# Designing a minibinder for a Xanthomonadaceae DUF3144 protein

An arginine stands on one helix of the target, a DUF3144 domain-containing protein from Xanthomonadaceae, offering both a positive charge and a long hydrocarbon stem. Around it lie hydrophobic side chains and glutamates, while a helix near the C-terminus and a loop near the N-terminus complete the site. The binder has 64 residues in three helices.

Target sequence: MSQQDTPAPGTVGTPLDPAFFDCVNQYLELTNKHAQQHGLKRTSIAALYAAARFNAHVYLSVEGDAAAARSEFLDYMTTLYRRMLNEHLDGLGQERNIAVGESELAAEYAALQAAQAAAANADKPE

Starting binder: MKTKFEAYFDAFDELLEKAYEQGDYSYLIFIFILFYKKAEKTLSKDELEKFYELFDYYEEKFEQ

Folding the sequences together gives this model.
């Protein structure tokens, strides 16, 4: 590949290139519109159903042995979703001052908070 | 004494390594999202590029 314009490392095949959050926000705008029209509960289920159908489509498009990898795929997707749900439950609860119980992410938050504290000390003028 | 970048990067590396050692790819993805959201508010674009590079390094190890 001599003179090919490849995206910078981390912008292709990762969940966090700059376009990722733009896509997330567009999906949220759509769910907000649907919730206005159909209610929160119906919209929540519809969004989950659509996500499941799309991810199944992706799996079948890229997996060479769909039967053999089925269980691993289901475990991967449900575990990832559970972690994301934990994070947003924790974050929205904090923003809205609602007690949401004990997080499954306490160790990860502790590691992040320790890094933030160390970073804050590194920036202090002496 | 660690720089601001090193503080975030070392913690990120430690958790990504844990994901790899445990064979837990969903944890790898999740840690990347969790740390990048905070790091993006604090670090420069050049420093964030190193976060992408580290993630890609561990992701390639999962593919073997």
């Amino acid at each position: 590949m001599s003179q090919q314009d490849t995206p910078a490392p981390g912008t292709v095949g990762t969940p966090l290139d700059p376009a990722f959050f733009d896509c997330v926000n567009q999906y949220l705008e759509l769910t907000n519109k649907h919730a206005q029209q159909h209610g929160l509960k119906r919209t929540s289920i519809a969004a989950l159903y659509a996500a499941a159908r799309f991810n199944a489509h992706v799996y079948l498009s890229v997996e060479g042995d769909a039967a053999a990898a089925r269980s691993e795929f289901l475990d991967y997707m449900t575990t990832l979703y559970r972690r994301m749900l934990n994070e947003h439950l924790d974050g929205l609860g904090q923003e809205r001052n609602i007690a949401v119980g004990e997080s499954e992410l306490a160790a990860e938050y502790a590691a992040l908070q320790a890094a933030q504290a160390a970073a804050a000390n590194a920036d202090k003028p002496e | 004494m660690k720089t601001k970048f090193e503080a975030y990067f070392d913690a990120f590396d430690e958790l990504l390594e844990k994901a790899y050692e445990q064979g837990d790819y969903s944890y790898l993805i999740f840690i990347f999202i969790l740390f990048y959201k905070k790091a993006e508010k604090t670090l420069s674009k050049d420093e964030l590029e190193k976060f992408y590079e580290l993630f890609d390094y561990y992701e390639e190890k999962f593919e073997q």

All structures and outcomes here are computed, so experiments might show something different. Each mutant is built on the best design so far, the baseline, and compared with it. Every substitution is in the binder.

## 1. K4L and Y25R

The variant carrying K4L and Y25R has a predicted affinity about matching the baseline. In helix 1, leucine keeps the lysine's contact with target A119 but gives up its salt bridge to target D123. In helix 2, arginine rests against target Y76, as tyrosine did. The salt bridge seems dispensable, unless the two substitutions offset each other. Neither is kept.

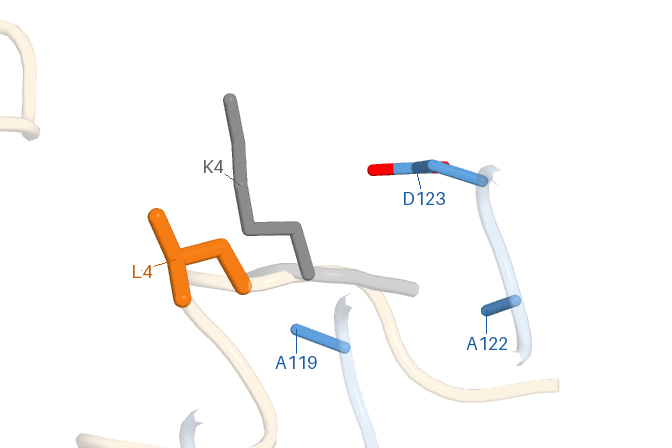
K4L near target A119, A122 and D123, with the old side chain gray, the new one orange and target residues blue. These views use one predicted model apiece and draw its polar contacts as dashes; the text counts only contacts that most of the models share.

## 2. D24W and Y52L

The predicted affinity conferred by D24W with Y52L trails the baseline. Binder D24, in a loop, formed a salt bridge with target R83. Binder Y52, in helix 3, lay against target P9, G10, T14 and L16 and hydrogen-bonded to the L16 backbone. Tryptophan has no negative charge and leucine no hydroxyl, so either could be responsible. The mutant cannot be placed reliably on the target and is dropped.

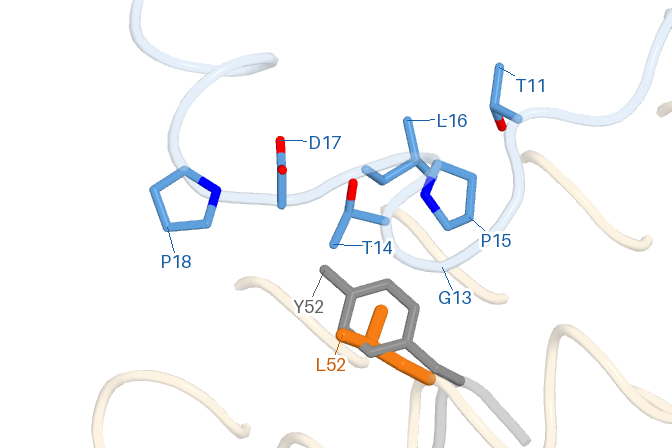
Y52L beside the target stretch that includes T14, P15 and L16.

## 3. F30R

The F30R variant's predicted affinity sinks far below the baseline. The phenylalanine, in helix 2, sat against target R83, E87 and L105. Arginine might seem a good partner for E87, but it removes a broad nonpolar ring and brings positive charge toward R83. These explanations are inferences, since no dependable bound structure emerges. F30 stays.

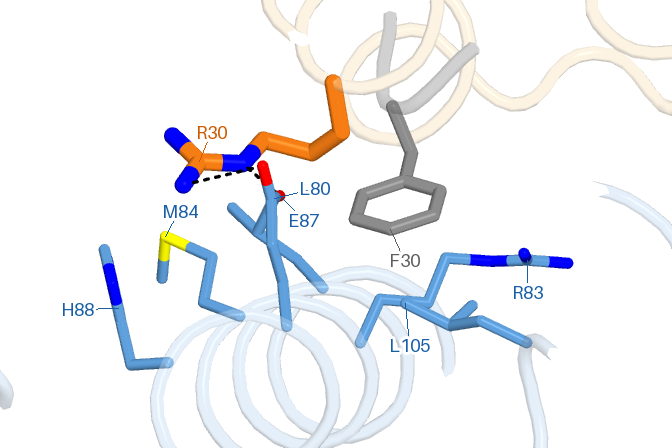
F30R among target R83, M84, E87 and L105.

## 4. S26H

With S26H, modelled target engagement is reduced relative to the baseline. This helix 2 serine nestled against target Y76, T79 and L80 while hydrogen-bonding to target R83. A histidine ring may be too bulky for that space, although the mutant's placement is too uncertain to show a clash. Serine is retained.

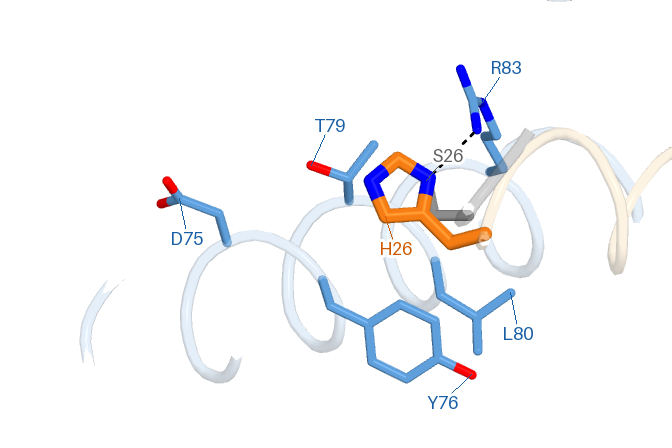
S26H near target Y76, T79, L80 and R83.

## 5. S26Q and D56W

With S26Q and D56W together, predicted binding deteriorates versus the baseline. Glutamine can hydrogen-bond, but reaches much farther than the serine that met target R83. Binder D56, in helix 3, only grazed target P9, G10 and T14. Crowding at position 26 would fit the histidine result, but the tryptophan may also contribute, and the modelled complex is unreliable. Both are discarded.

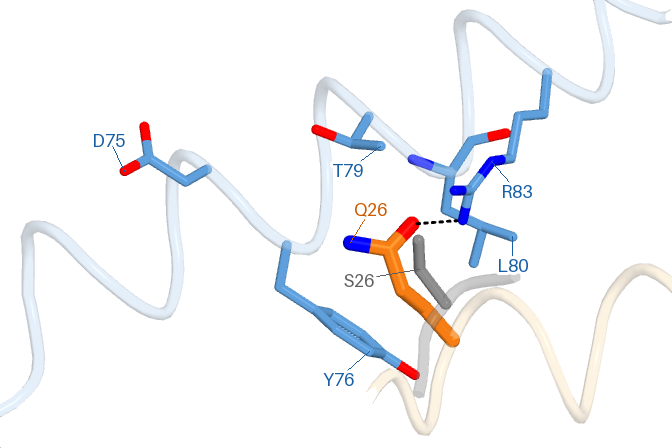
S26Q with target Y76, T79, L80 and R83.

## 6. F55Y

Variant F55Y has a computed affinity roughly level with the baseline. The helix 3 ring trades contact with target T14 for target L16, and binder I33 and Y36 pick up target F21. The added hydroxyl appears to be tolerated without finding a hydrogen-bond partner on the target. The baseline is unchanged.

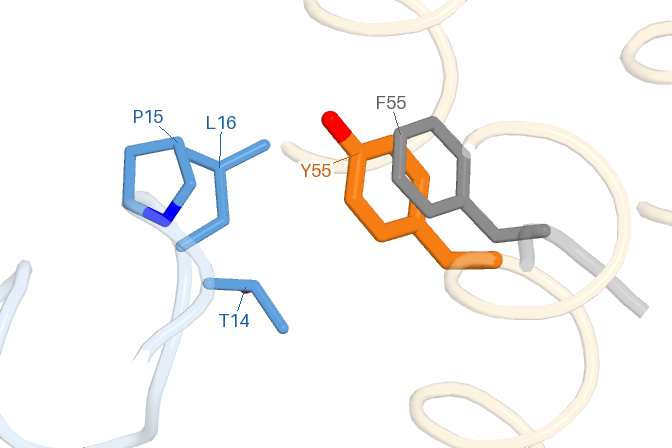
F55Y beside target T14, P15 and L16.

## 7. E40V

The affinity expected from E40V about equals that of the baseline. The glutamate, in helix 2, merely brushed target F21, and valine makes no lasting contact. Binder Y36 gains contact with F21, without evident benefit. A hydrophobic side chain presumably offers little when it cannot reach the target, and this one is not kept.

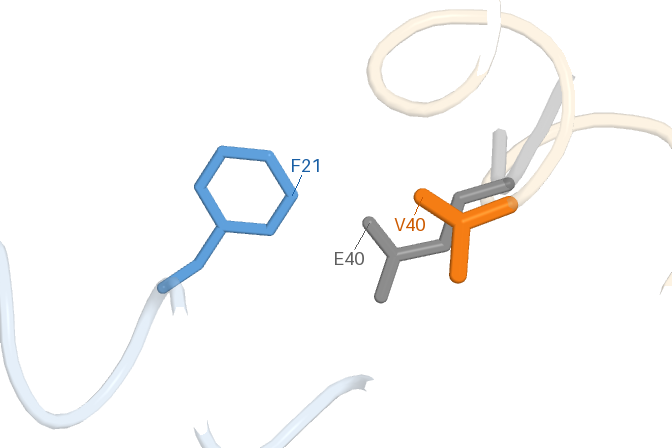
E40V near target F21.

## 8. E53L

The E53L variant's predicted affinity stays about level with the baseline. Neither glutamate nor leucine at this helix 3 position touches the target consistently, which probably explains the indifference. A new contact between binder A7 and target A115 brings no clear advantage. E53 remains.

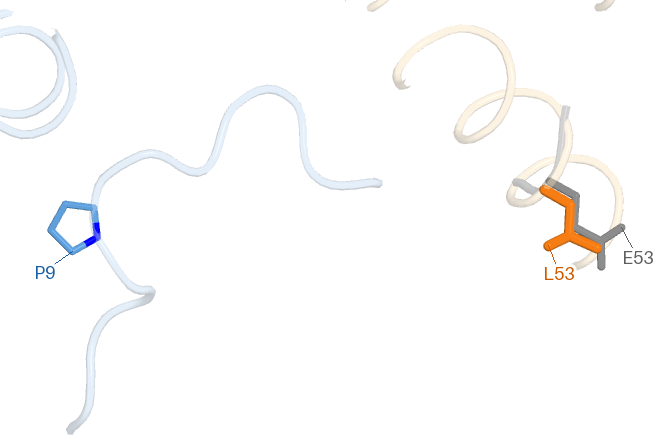
E53L with target P9.

## 9. K38S and F55Y

With K38S and F55Y, modelled target engagement improves on the baseline. Binder K38, in helix 2, leaned on target L112 and Q116. Serine keeps the L112 contact and hydrogen-bonds to Q116, while binder Y55 touches target T14 as phenylalanine did. Nearby, binder F35 gains target A111.

Because F55Y alone was neutral, K38S is the likelier cause, perhaps because a short polar side chain meets the glutamine's amide more readily than a flexible lysine. The two could still cooperate. Both enter the baseline.

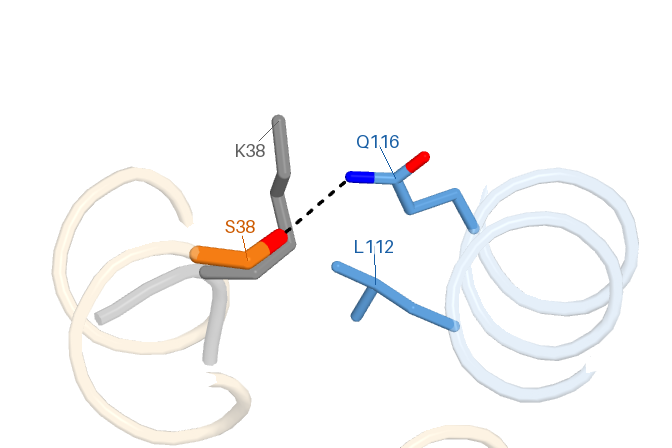
K38S beside target L112 and Q116.

## 10. S26A

With S26A, predicted binding weakens versus the baseline. Alanine fits against target Y76, T79 and L80, but has no hydroxyl for the hydrogen bond to target R83. Small size alone therefore seems insufficient. Together with the histidine and glutamine mutants, this suggests that the position needs a hydrogen-bonding group on a very short side chain. Serine stays.

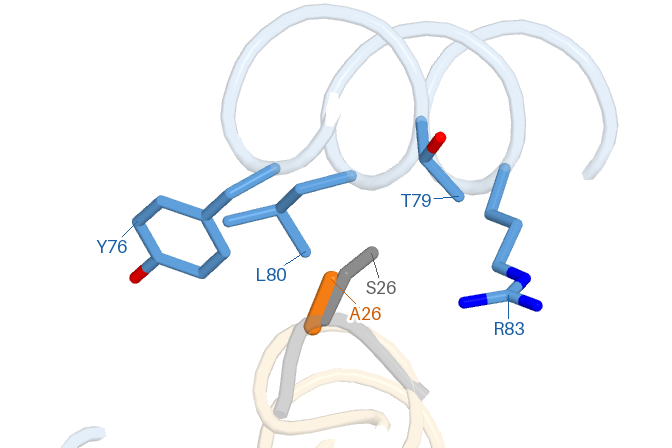
S26A facing target Y76, T79, L80 and R83.

## 11. Y25R and I29V

The variant combining Y25R and I29V has increased predicted affinity relative to the baseline. Arginine preserves the tyrosine's contact with target Y76. One turn along helix 2, isoleucine touched target L16 and L80, whereas valine touches target Y76 and L80.

The smaller side chain may let the helix settle more comfortably. Y25R brought no gain alongside K4L, but neither of the present substitutions is tested alone, so the credit remains with the pair. Both are carried forward.

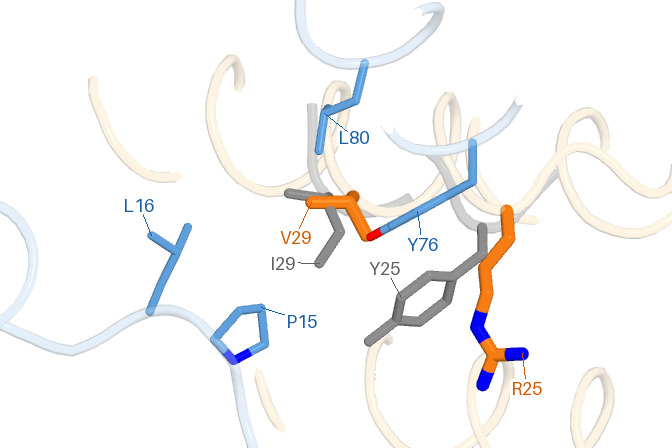
I29V and Y25R near target L16, Y76 and L80.

## 12. Y8R

The predicted affinity conferred by Y8R falls far short of the baseline. The helix 1 tyrosine lay across target Q116 and A119, and arginine retains only A119. Binder A7 also loses target A118 and A119, and binder Y27 loses its hydrogen bond to target E108. New contacts elsewhere do not compensate. The flat ring may seat helix 1 in a way that a flexible, charged chain cannot. Y8 is retained.

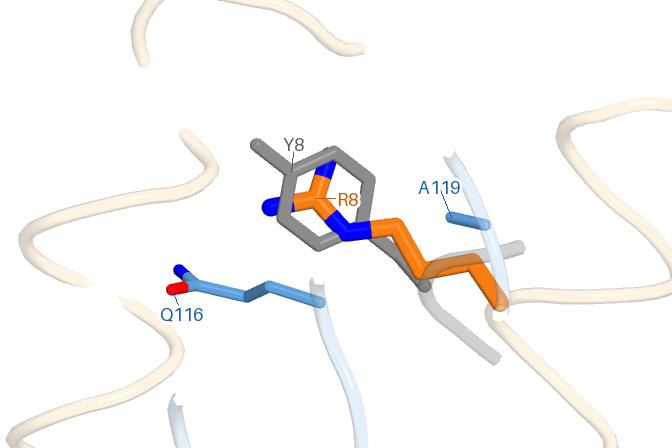
Y8R near target Q116 and A119, with the old binder laid onto the new pose.

## 13. F35L

The F35L variant's computed affinity stays close to the baseline. This helix 2 position keeps target L112 and loses target A111, suggesting that a smaller hydrophobic side chain suffices. Binder Y8 loses target Q116 and binder Y27 its hydrogen bond to target E108, while the binder's N-terminus gains backbone hydrogen bonds. Those two losses also accompanied Y8R, so they are unlikely to explain that result alone. F35L is not adopted.

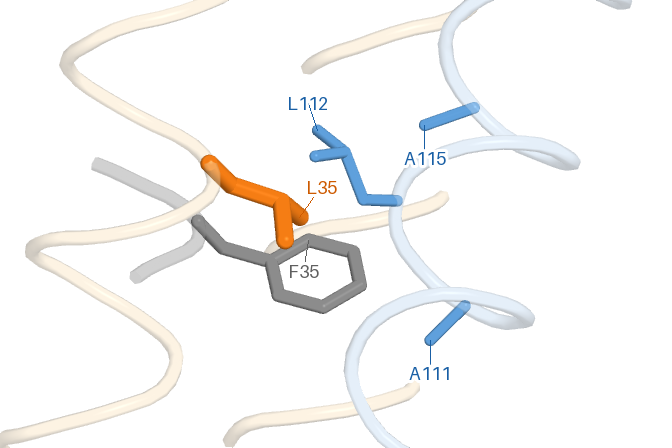
F35L against target A111, L112 and A115.

## 14. A7P and E40V

With A7P and E40V, modelled target engagement drops below the baseline. Binder A7 touched target A118 and A119, but proline keeps only A118, and neighboring binder Y8 loses target Q116 and A119. Valine, like glutamate, just skims target F21. E40V alone was neutral on an earlier baseline, which points to the proline: it lacks a backbone NH and may distort helix 1. Neither is kept.

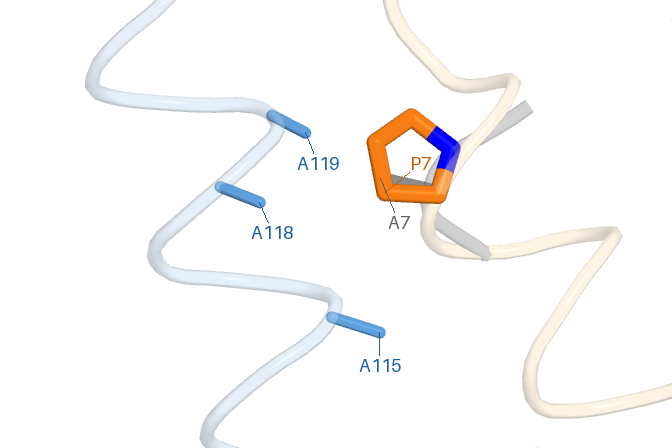
A7P opposite target A115, A118 and A119.

## 15. F32Y

With F32Y, predicted binding improves over the baseline. The helix 2 phenylalanine touched target P15 and L16. Tyrosine touches target V12 and L16 and adds a hydrogen bond to the L16 backbone. Binder Y52 also gains a hydrogen bond to the backbone of target G13.

Loops often leave backbone groups free for hydrogen bonding, and this hydroxyl appears well placed to use one, unlike that added by F55Y. F32Y joins the baseline.

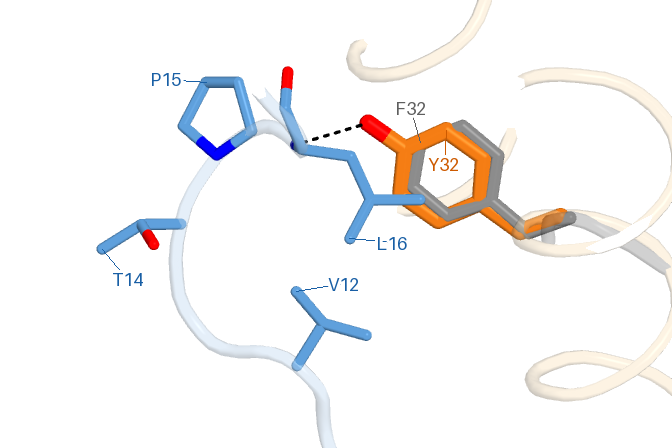
F32Y beside target V12, T14, P15 and L16.

## 16. E59D

Variant E59D has a predicted affinity similar to the baseline. The helix 3 glutamate rested against target T11, which the shorter aspartate scarcely reaches. That peripheral contact seems to contribute little, and the baseline keeps E59.

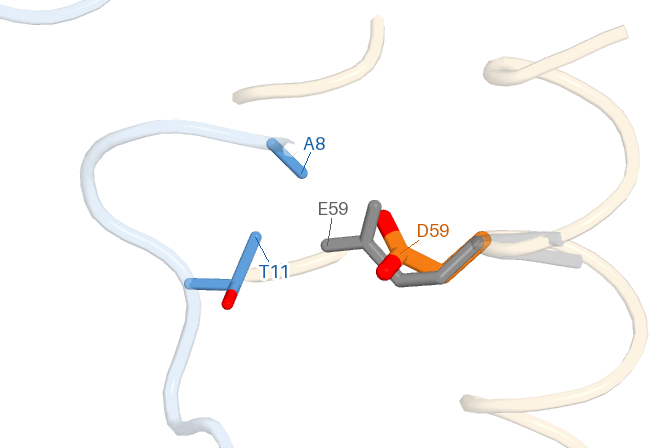
E59D near target A8 and T11.

## 17. Y27R

The predicted affinity conferred by Y27R exceeds that of the baseline. The helix 2 tyrosine touched target R83 and E108 and hydrogen-bonded to the latter. Arginine forms a salt bridge with E108 while staying against R83, and binder Y8, L34 and F35 gain contacts along the target helix bearing E108.

These gains apparently outweigh having two positive charges close together. Compare F30R, which also put an arginine near R83: proximity to that charge does not by itself decide the outcome. Y27R is kept.

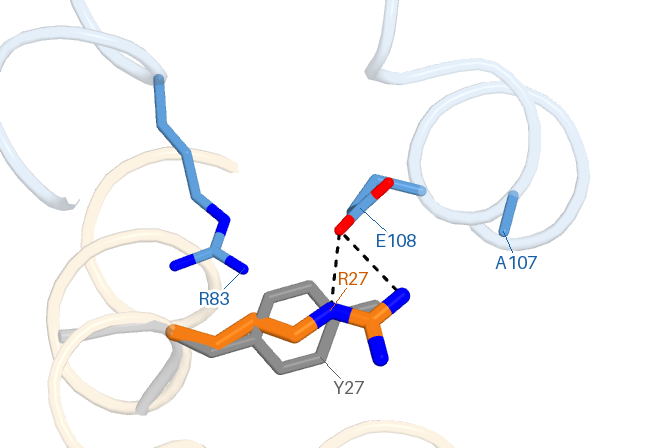
Y27R with target R83, A107 and E108.

## What this target wants from a binder

The best design overall carries Y25R, Y27R, I29V, F32Y, S38 in place of K38, and F55Y. It is predicted to bind far better than the starting design, with a confidently modelled interface.

Final binder: MKTKFEAYFDAFDELLEKAYEQGDRSRLVFIYILFYKSAEKTLSKDELEKFYELYDYYEEKFEQ

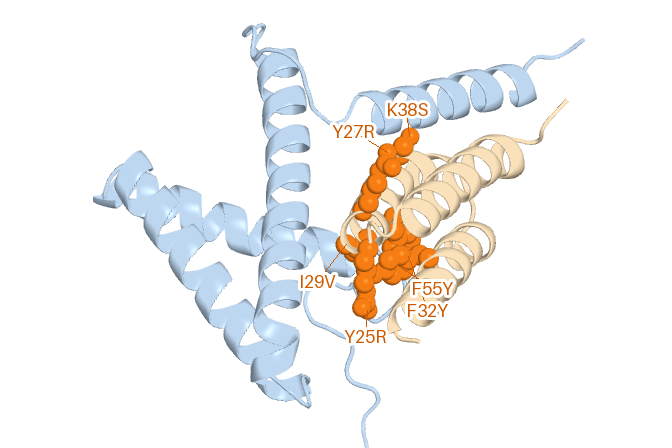
The final complex, with the target pale blue, the binder pale orange and side chains that differ from the start as orange spheres.

The predictions favor an interface centered on binder helix 2. Around target R83, they favor serine at binder position 26 for its short hydrogen-bonding reach, phenylalanine at 30 for nonpolar contact, and arginine at 27 to pair with target E108. Binder D24 supplies a salt bridge to R83, though its contribution is not isolated. Binder R25 and V29, favored as a pair, cover target Y76 and L80.

Toward the target's C-terminus, the predictions favor tyrosine at binder position 8, a hydrophobic residue at 35 and, probably, serine at 38 to hydrogen-bond with target Q116. At the target's N-terminal loop, they favor tyrosine at binder position 32 to reach the backbone, with binder Y52 playing a similar role on less direct evidence.

They disfavor arginine at binder positions 8 and 30, either enlarging position 26 or removing its hydroxyl, and probably proline within helix 1. The substitutions tried at peripheral binder positions 40, 53 and 59 offer no predicted gain.